# Antibody Fv substitutions against a Stage 0 sporulation protein A homolog

The target was a Stage 0 sporulation protein A homolog from Lachnospiraceae, possibly a single domain of it.

Target sequence: MSKEKNAAILLISDDKNIFDTVQTLLKDKWEVKQYKFSELGKDALQGDFIVIIDFDKERIDKEQLGAIIQIKGSFGNLIPVLAILPEKNPQDIFEVLKLGAFDYITRRELNRKLEIKVKEIIRWKWYENRNLQ

Starting Fv, numbered sequentially along each chain: VH: QVQLQQPGAELVKPGASVRLSCKASGYPFLGFFIYWVRQRPGQGLQSIGGIKPRNVVTNFNERFKTKATLTVDKSSSIAYLQLNSLTSEDSAVYYCTRDNIVFGSDALAYWGQGTLVTVSA VL: DIQMTQTTSSLSASLGDRVTISCRASQDISKRLNWYQQKPDGTVKLLIYYASNLYSGVSSRFSGSGSGTDYSLTIKNLEQEDIATYFCQQSYGLTYTFGGGTKLEIK

This is the structural model for those sequences.
């Protein structure tokens, strides 16, 4: 558990306000690094990351939710991805989970749910490290 | 050593319901979709639907929306397919399979052995 | 829902032959196309994923190709163990769908 408190969080977002919010909510426990979507695929990163992907409406309309596939291809199949969706949309929610995201939250839910969801991912990573169940 | 363990056969009467089990092991059960596929005698594979165990989010092919229900037991790592109002047309082998998100694709890499459901009077 | 069509339902070939099985999608599926082998005993195995990638442990006699709506599976140097039914499957849509299958028999 204490090792996972120092795991890096990779936030993929082009929105300064989202980065500032996420950093404020998580900075006491985790280091948050921001990546822009244009920076994906440039580096082969290795290690214990939790990836948060911030989808805005424009990106969903243009690229659908394909960034999740790219992240899993770059960092490995078991890399946990938390998707931030701009609003509750049943098709987007199902698709993001089908593409391999661990879970989702909406932007409206950030203040209330973000830390809870990150902690759930930490518990899952701890479970995976002990056993593959 | 991903394993999806299914009972070999079920014999049921017309009009009854049945709940088929798929016990998963060797991987983080909650993080991967389980899909169900049926095959009637002499016919091809038909996708029924899928469930993500952690979120209990489901999706069904249209023809199975009222025939099938998908559930999970998270603590036991068991996925369930319930089939309602069985007729002879539901006699088939029912496979559970796991999505292969690992390689950046949505391929079904792991298959159970299938359960033969026979609907007979 | 995306329909997958395998026009050839059965195919006869000789040992050592090269065979090609075709699959067509009702819309562009961006190479989200997989191939499966089902042996006569009912065992199903993944052969090819993402149109052309060979799954781990699968013989290099199998290969896949295609893009857009048209895809194919090629088996070269046909062997007795290749007697099976071959299914394509799309993973682009919210629901997965399979082609009708192509049964391969040895003359």
């Amino acid at each position: 558990m204490s090792k996972e408190k120092n795991a890096a969080i990779l936030l993929i977002s082009d929105d300064k306000n989202i980065f500032d919010t996420v950093q404020t909510l998580l900075k006491d426990k985790w280091e948050v690094k921001q990546y822009k979507f244009s920076e994906l695929g440039k580096d082969a990163l290795q290690g214990d990351f939790i990836v948060i992907i911030d989808f805005d409406k424009e990106r969903i309309d243009k690229e659908q939710l394909g960034a999740i596939i790219q992240i899993k291809g770059s960092f490995g199949n078991l890399i946990p991805v938390l998707a931030i969706l701009p609003e509750k949309n049943p098709q987007d929610i199902f698709e993001v989970l089908k593409l391999g995201a661990f879970d989702y939250i909406t932007r409206r839910e950030l203040n209330r749910k973000l830390e809870i969801k990150v902690k759930e991912i930490i518990r899952w990573k701890w479970y995976e490290n002990r056993n593959l169940q | 050593q991903v394993q999806l363990q299914q009972p070999g056969a079920e014999l049921v009467k017309p009009g009854a319901s049945v709940r088929l089990s798929c016990k998963a092991s060797g991987y983080p059960f909650l993080g991967f979709f389980i899909y169900w596929v049926r095959q009637r005698p002499g016919q091809g594979l038909q996708s029924i639907g899928g469930i993500k165990p952690r979120n209990v989010v489901t999706n069904f092919n249209e023809r199975f929306k009222t025939k099938a229900t998908l559930t999970v037991d998270k603590s036991s790592s068991i996925a369930y397919l319930q089939l309602n109002s069985l007729t002879s047309e539901d006699s088939a082998v029912y496979y559970c399979t796991r999505d292969n998100i690992v390689f950046g694709s949505d391929a079904l890499a792991y298959w159970g052995q299938g359960t033969l459901v026979t609907v007979s009077a | 829902d995306i329909q997958m069509t395998q026009t050839t339902s059965s195919l006869s070939a000789s040992l050592g032959d090269r065979v090609t099985i075709s699959c067509r999608a009702s819309q562009d599926i961006s190479k989200r196309l997989n191939w499966y082998q089902q042996k006569p005993d009912g065992t199903v195995k993944l052969l090819i994923y993402y149109a052309s990638n060979l799954y781990s442990g699968v013989s290099s006699r199998f290969s896949g190709s295609g893009s857009g709506t048209d895809y194919s599976l090629t088996i070269k140097n046909l062997e007795q163990e290749d007697i099976a039914t071959y299914f394509c499957q799309q993973s682009y849509g919210l629901t997965y769908t399979f082609g009708g299958g192509t049964k391969l028999e040895i003359k």

All structures and binding effects described here were computed, and none was measured in a laboratory.

## 1. Heavy-chain Asn55Asp + Asn59Glu

Both CDR-H2 substitutions added negative charge to the starting design, the initial reference, which had no reliable pose from which to read contacts. Predicted affinity was lower. The mutant also lacked a reliable pose, leaving the decline unexplained.

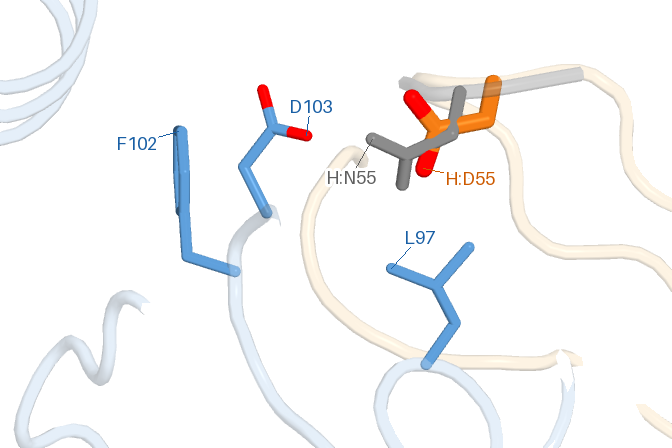
Heavy-chain Asn55Asp with target Leu97, Phe102 and Asp103 (old side chain gray, new orange, target residues blue). Only one of the repeated predictions is pictured each time, with dashes for its possible hydrogen bonds; the discussion ignores those that don't recur across predictions.

## 2. Light-chain Arg32Asp

This substitution reversed the charge of a CDR-L1 residue whose partners were unknown. The mutant was predicted to bind worse and was dropped. Its placement remained too uncertain to suggest a cause.

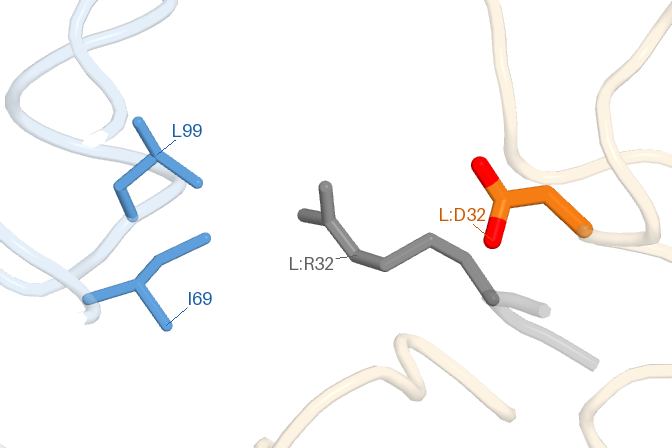
Light-chain Arg32Asp with target Ile69 and Leu99.

## 3. Heavy-chain Tyr27Thr + Asp106Phe

CDR-H1 lost an aromatic ring and CDR-H3 gained one, both at positions without assignable contacts. Predicted affinity fell, again with no dependable pose to interpret, and the starting design remained the reference.

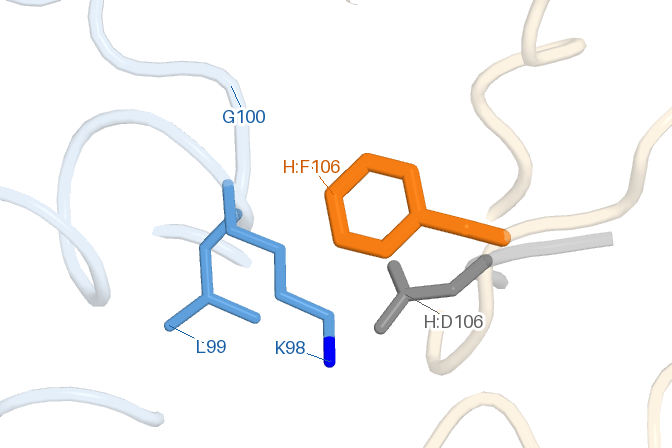
Heavy-chain Asp106Phe with target Lys98, Leu99 and Gly100.

## 4. Heavy-chain Phe33Leu + Phe103Asp

Two phenylalanines with undefined contacts were replaced, in CDR-H1 and CDR-H3 respectively. The mutant was predicted to bind better and became the reference. A defined pose emerged, with heavy-chain Leu33 against Phe94 and Lys98 on a target helix, while heavy-chain Asp103 made no consistent contact. The smaller leucine may have fitted that helix better, although the substitutions were not separated.

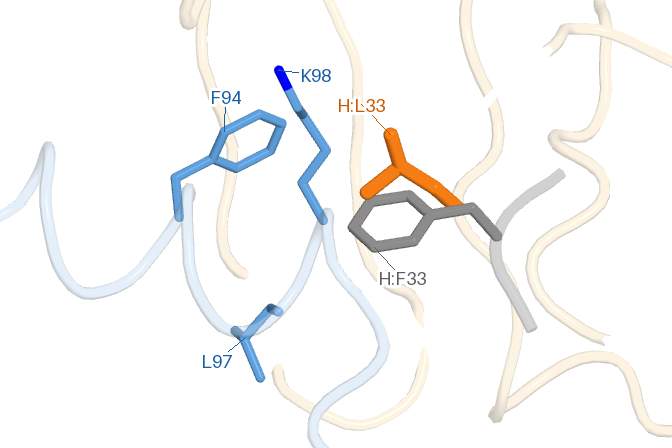
Heavy-chain Phe33Leu with target Phe94, Leu97 and Lys98.

## 5. Heavy-chain Ser105Ala

Ser105 in CDR-H3 had no persistent contact with the target. Predicted affinity was essentially unchanged, and serine was kept. Alanine did not engage the target either, suggesting that the hydroxyl contributed little.

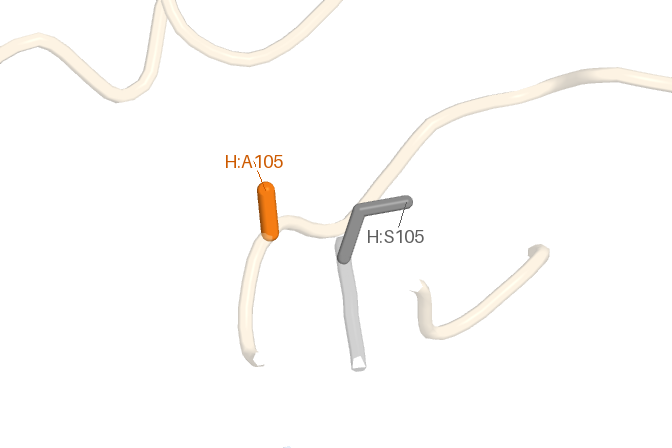
Heavy-chain Ser105Ala, with no target residue close enough to draw.

## 6. Heavy-chain Gly104Phe + light-chain Arg32Met

Heavy-chain Gly104 in CDR-H3 grazed target Ile69, and light-chain Arg32 grazed target Leu99. The mutant was predicted to bind much worse and was discarded. It no longer had a reliable pose. A bulky ring replacing flexible glycine may have crowded the interface, or the arginine may have mattered more than its slight contact implied.

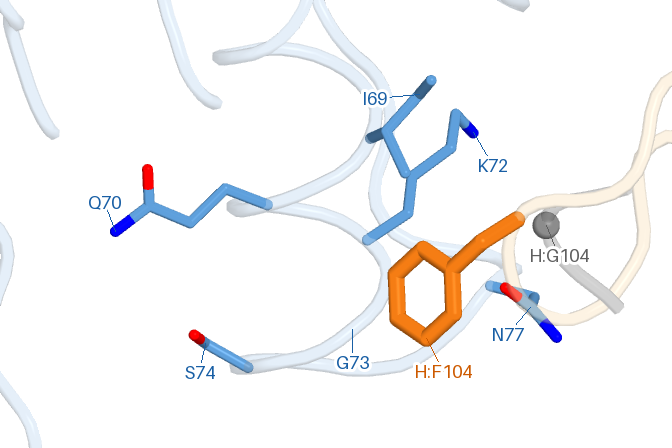
Heavy-chain Gly104Phe, overlaid on the reference pose, with target Ile69, Lys72 and Asn77.

## 7. Heavy-chain Gly31Phe + Asp106Asn

Gly31 in CDR-H1 made no lasting contact, while Asp106 only brushed target Lys98 and Leu99. Predicted affinity was higher, and both substitutions were carried forward.

Heavy-chain Phe31 nestled against target Leu78, Phe102 and Trp124, and heavy-chain Asn106 lay against target Lys98, hydrogen-bonding to its backbone. Heavy-chain Phe32 also reached target Leu78, and heavy-chain Arg54 formed salt bridges with target Asp103 and Glu120. Covering a hydrophobic patch could have helped, as could the amide, which unlike a carboxylate can donate a hydrogen bond.

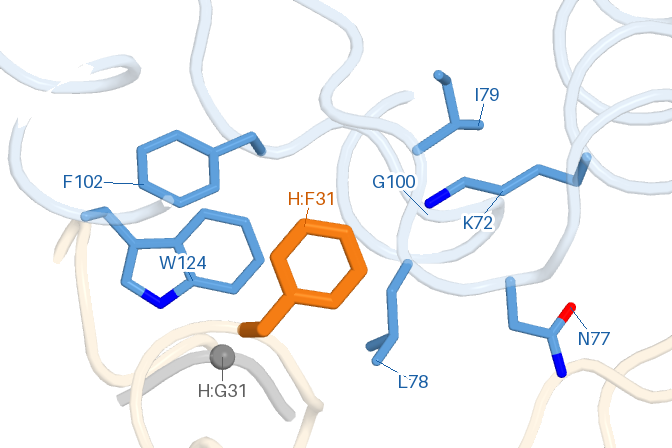
Heavy-chain Gly31Phe with target Leu78, Phe102 and Trp124.

## 8. Heavy-chain Tyr35Arg

Tyr35 in CDR-H1 rested against target Phe94. The mutant was predicted to bind better and became the reference. Arginine retained that contact, while heavy-chain Pro28 reached target Glu128 and heavy-chain Phe31 reached target Asn77. Light-chain Tyr92 left target Lys62 and bonded through its backbone to target Lys98. Arginine can stack on aromatic rings, but these dispersed changes suggested that it may also have reseated the Fv.

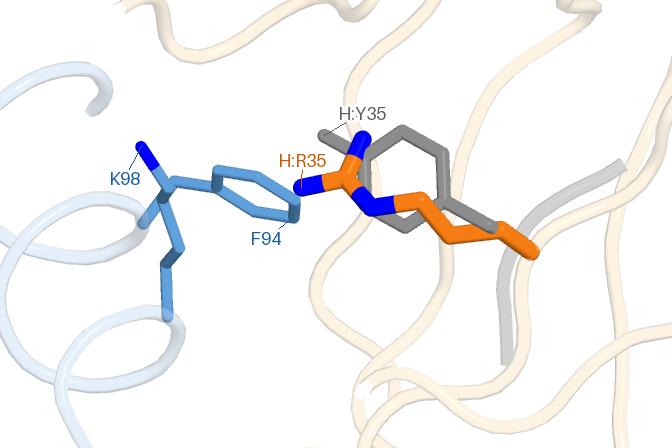
Heavy-chain Tyr35Arg with target Phe94 and Lys98.

## 9. Heavy-chain Pro28Ile + Asn106Asp

Pro28 in CDR-H1 contacted target Leu78, Glu128 and Leu132, and Asn106 hydrogen-bonded to the target Lys98 backbone. Predicted affinity was far lower, so the reference stood. The pose became uncertain, possibly through loss of proline's rigidity, the amide's hydrogen bond, or both.

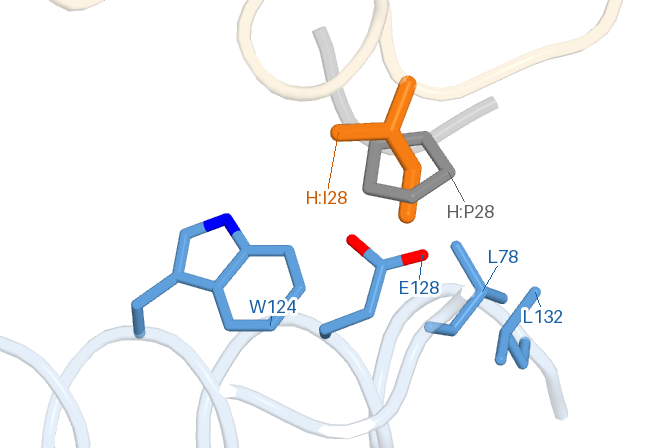
Heavy-chain Pro28Ile with target Leu78, Trp124, Glu128 and Leu132.

## 10. Heavy-chain Leu33Phe + Ile101Leu

Leu33 contacted target Phe94 and Lys98. Ile101 in CDR-H3 touched target Leu99 and bonded through its backbone to target Asn77. The mutant was predicted to bind much worse and was not kept.

Heavy-chain Phe33 additionally reached target Leu97, and light-chain Tyr92 bonded to target Lys62. However, heavy-chain Leu101 lost the backbone bond, heavy-chain Phe31 left target Asn77 and Leu78, and heavy-chain Pro28 left target Glu128. The larger ring or altered branching may have displaced CDR-H1.

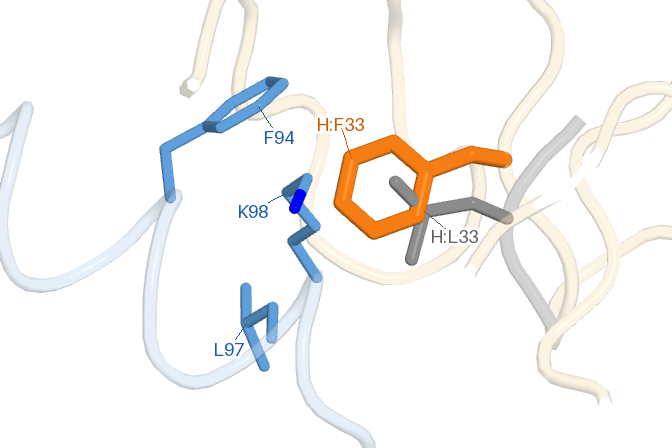
Heavy-chain Leu33Phe with target Phe94, Leu97 and Lys98.

## 11. Heavy-chain Arg35Tyr + Asp99Leu

Arg35 lay against target Phe94, whereas Asp99 in CDR-H3 had no regular target partner. Predicted affinity dropped sharply, and neither substitution was retained. Heavy-chain Tyr35 still touched target Phe94 and heavy-chain Leu99 met target Lys98, but heavy-chain Lys52 lost its bond to the target Phe102 backbone. The heavy-chain Pro28 and Phe31 contacts gained in mutant 8 also disappeared, consistent with arginine having supported that arrangement.

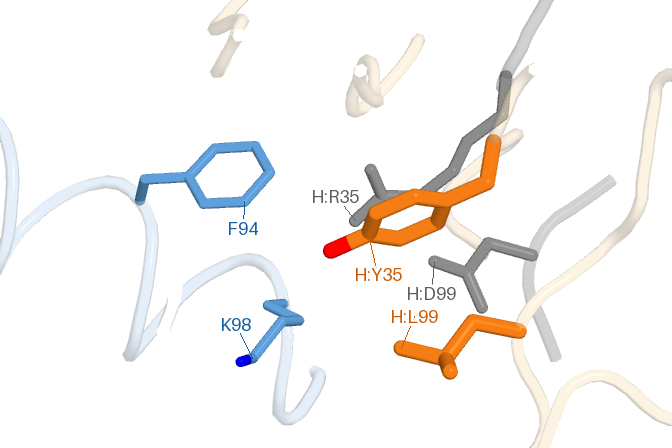
Heavy-chain Arg35Tyr + Asp99Leu with target Phe94 and Lys98.

## 12. Heavy-chain Pro28Asn + Leu33Phe

Pro28 contacted target Leu78, Glu128 and Leu132, and Leu33 contacted target Phe94 and Lys98. This mutant was predicted to bind far worse and was set aside. Heavy-chain Asn28 touched target Trp124 and hydrogen-bonded to target Glu128, while heavy-chain Phe33 again reached target Leu97. Heavy-chain Phe31 and Phe32 both lost target Leu78, which probably outweighed those gains.

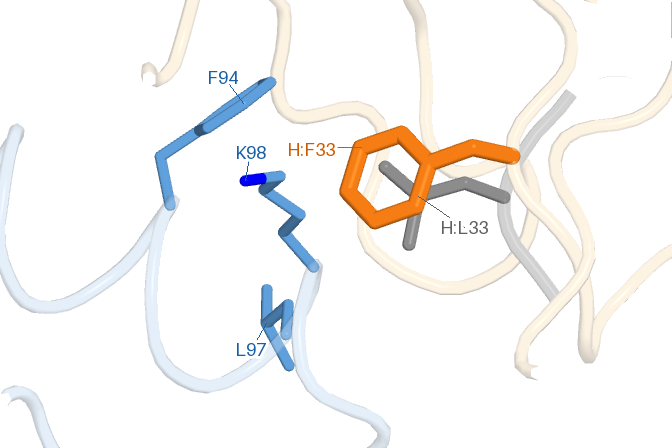
Heavy-chain Leu33Phe with target Phe94, Leu97 and Lys98.

## 13. Heavy-chain Pro28Asn + Val102Tyr

Pro28 sat against target Leu78, Glu128 and Leu132, while Val102 in CDR-H3 had no stable contact. Predicted affinity was lower, leaving the reference in place. Heavy-chain Asn28 bonded to target Glu128 but lacked proline's hydrophobic contacts, and heavy-chain Tyr102 merely skimmed target Asn77. Heavy-chain Phe31 lost target Asn77, and heavy-chain Ile101 lost target Leu99. One hydrogen bond apparently could not repay the lost packing.

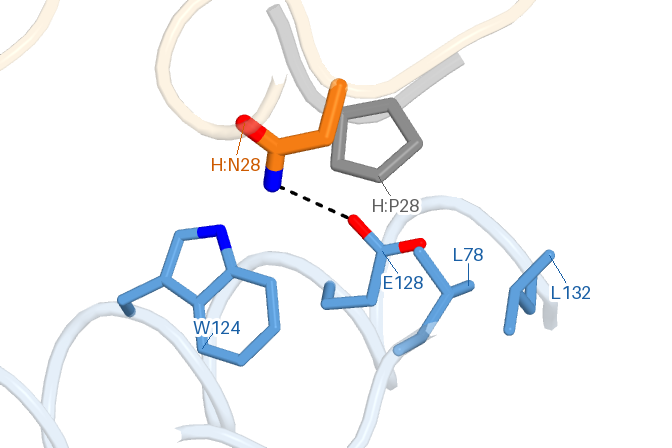
Heavy-chain Pro28Asn with target Leu78, Trp124, Glu128 and Leu132.

## 14. Heavy-chain Asn55Leu + light-chain Gly93Ala

Heavy-chain Asn55 touched target Leu97 and hydrogen-bonded to target Asp103. Light-chain Gly93 in CDR-L3 bonded through its backbone to target Lys98. The mutant was predicted to bind worse and was dropped.

Heavy-chain Leu55 contacted target Leu97, Asp103 and Tyr104, but both hydrogen bonds vanished, and heavy-chain Arg35 and Val57 left target Phe94. Leucine offered the carboxylate no donor, and alanine may have disfavored a backbone shape available to glycine.

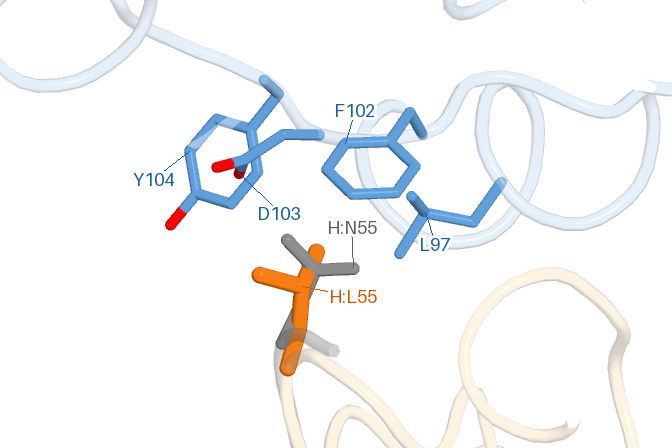
Heavy-chain Asn55Leu with target Leu97, Phe102, Asp103 and Tyr104.

## 15. Heavy-chain Leu33Phe + Asp99Leu

Leu33 lay against target Phe94 and Lys98, and Asp99 had no consistent contact. Predicted affinity was much lower, and the reference was retained. No reliable pose remained. Every return to phenylalanine at heavy-chain position 33 had fared poorly, suggesting excess bulk, though each involved a second substitution.

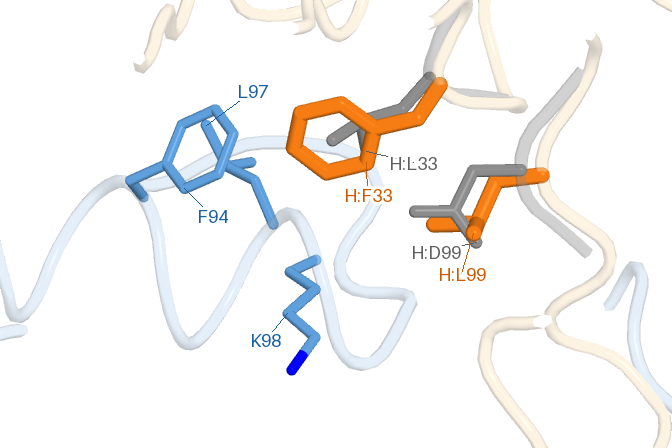
Heavy-chain Leu33Phe + Asp99Leu, overlaid on the reference pose, with target Phe94, Leu97 and Lys98.

## 16. Heavy-chain Leu30Tyr + light-chain Ser91Asn

Heavy-chain Leu30 in CDR-H1 grazed target Trp124, and the backbone of light-chain Ser91 in CDR-L3 bonded to target Lys98. The mutant was predicted to bind worse and was not adopted. Both contacts persisted, but light-chain Tyr92 exchanged its bond to target Lys98 for contact with target Lys62, and heavy-chain Phe31 left target Asn77. The larger side chains may have disturbed their neighbors without adding contacts of their own.

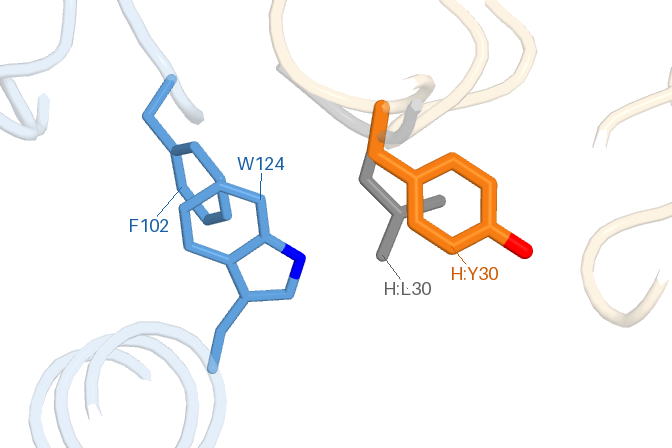
Heavy-chain Leu30Tyr with target Phe102 and Trp124.

## Final design and preferences of the target

Mutant 8 was the best overall and was predicted to bind far better than the starting design. It carried heavy-chain Gly31Phe + Phe33Leu + Tyr35Arg + Phe103Asp + Asp106Asn.

Final sequence: VH: QVQLQQPGAELVKPGASVRLSCKASGYPFLFFLIRWVRQRPGQGLQSIGGIKPRNVVTNFNERFKTKATLTVDKSSSIAYLQLNSLTSEDSAVYYCTRDNIVDGSNALAYWGQGTLVTVSA VL: DIQMTQTTSSLSASLGDRVTISCRASQDISKRLNWYQQKPDGTVKLLIYYASNLYSGVSSRFSGSGSGTDYSLTIKNLEQEDIATYFCQQSYGLTYTFGGGTKLEIK

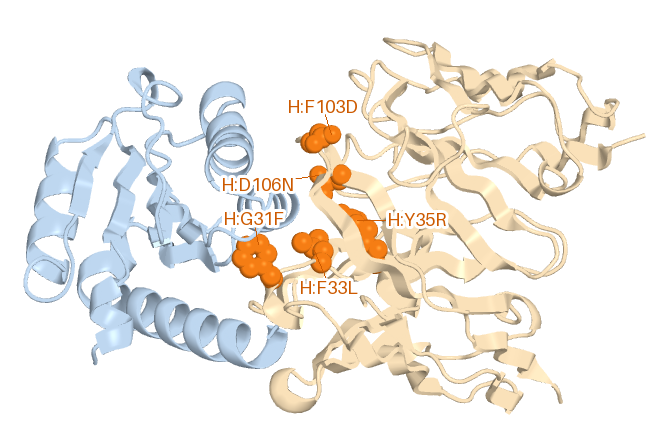
The final complex, with the target pale blue, the binder pale orange and side chains differing from the start as orange spheres.

The predictions favored covering two hydrophobic surfaces. Around target Leu78, Phe102 and Trp124, they favored aromatic heavy-chain Phe31, flanked by Pro28 and Phe32. On the target helix bearing Phe94 and Leu97, they favored moderately sized heavy-chain Leu33 and Arg35, supported by heavy-chain Val57 and light-chain Leu94.

Polar contacts completed the modelled interface. Target Lys98 engaged the heavy-chain Asn106 amide and the backbone of light-chain residues 91–93, with glycine retained at 93. Heavy-chain Lys52 bonded to the backbone of target Ala101 and Phe102, while cationic Arg54 and the Asn55 amide of the heavy chain complemented target Asp103.

The predictions disfavored heavy-chain phenylalanine at 33 or 104, aspartate at 106, and replacement of Pro28, Asn55 or Asp99, although all of this evidence came from paired substitutions. New local contacts were generally unfavorable when they came at the cost of CDR-H1 packing or the hydrogen bonds to target Lys98.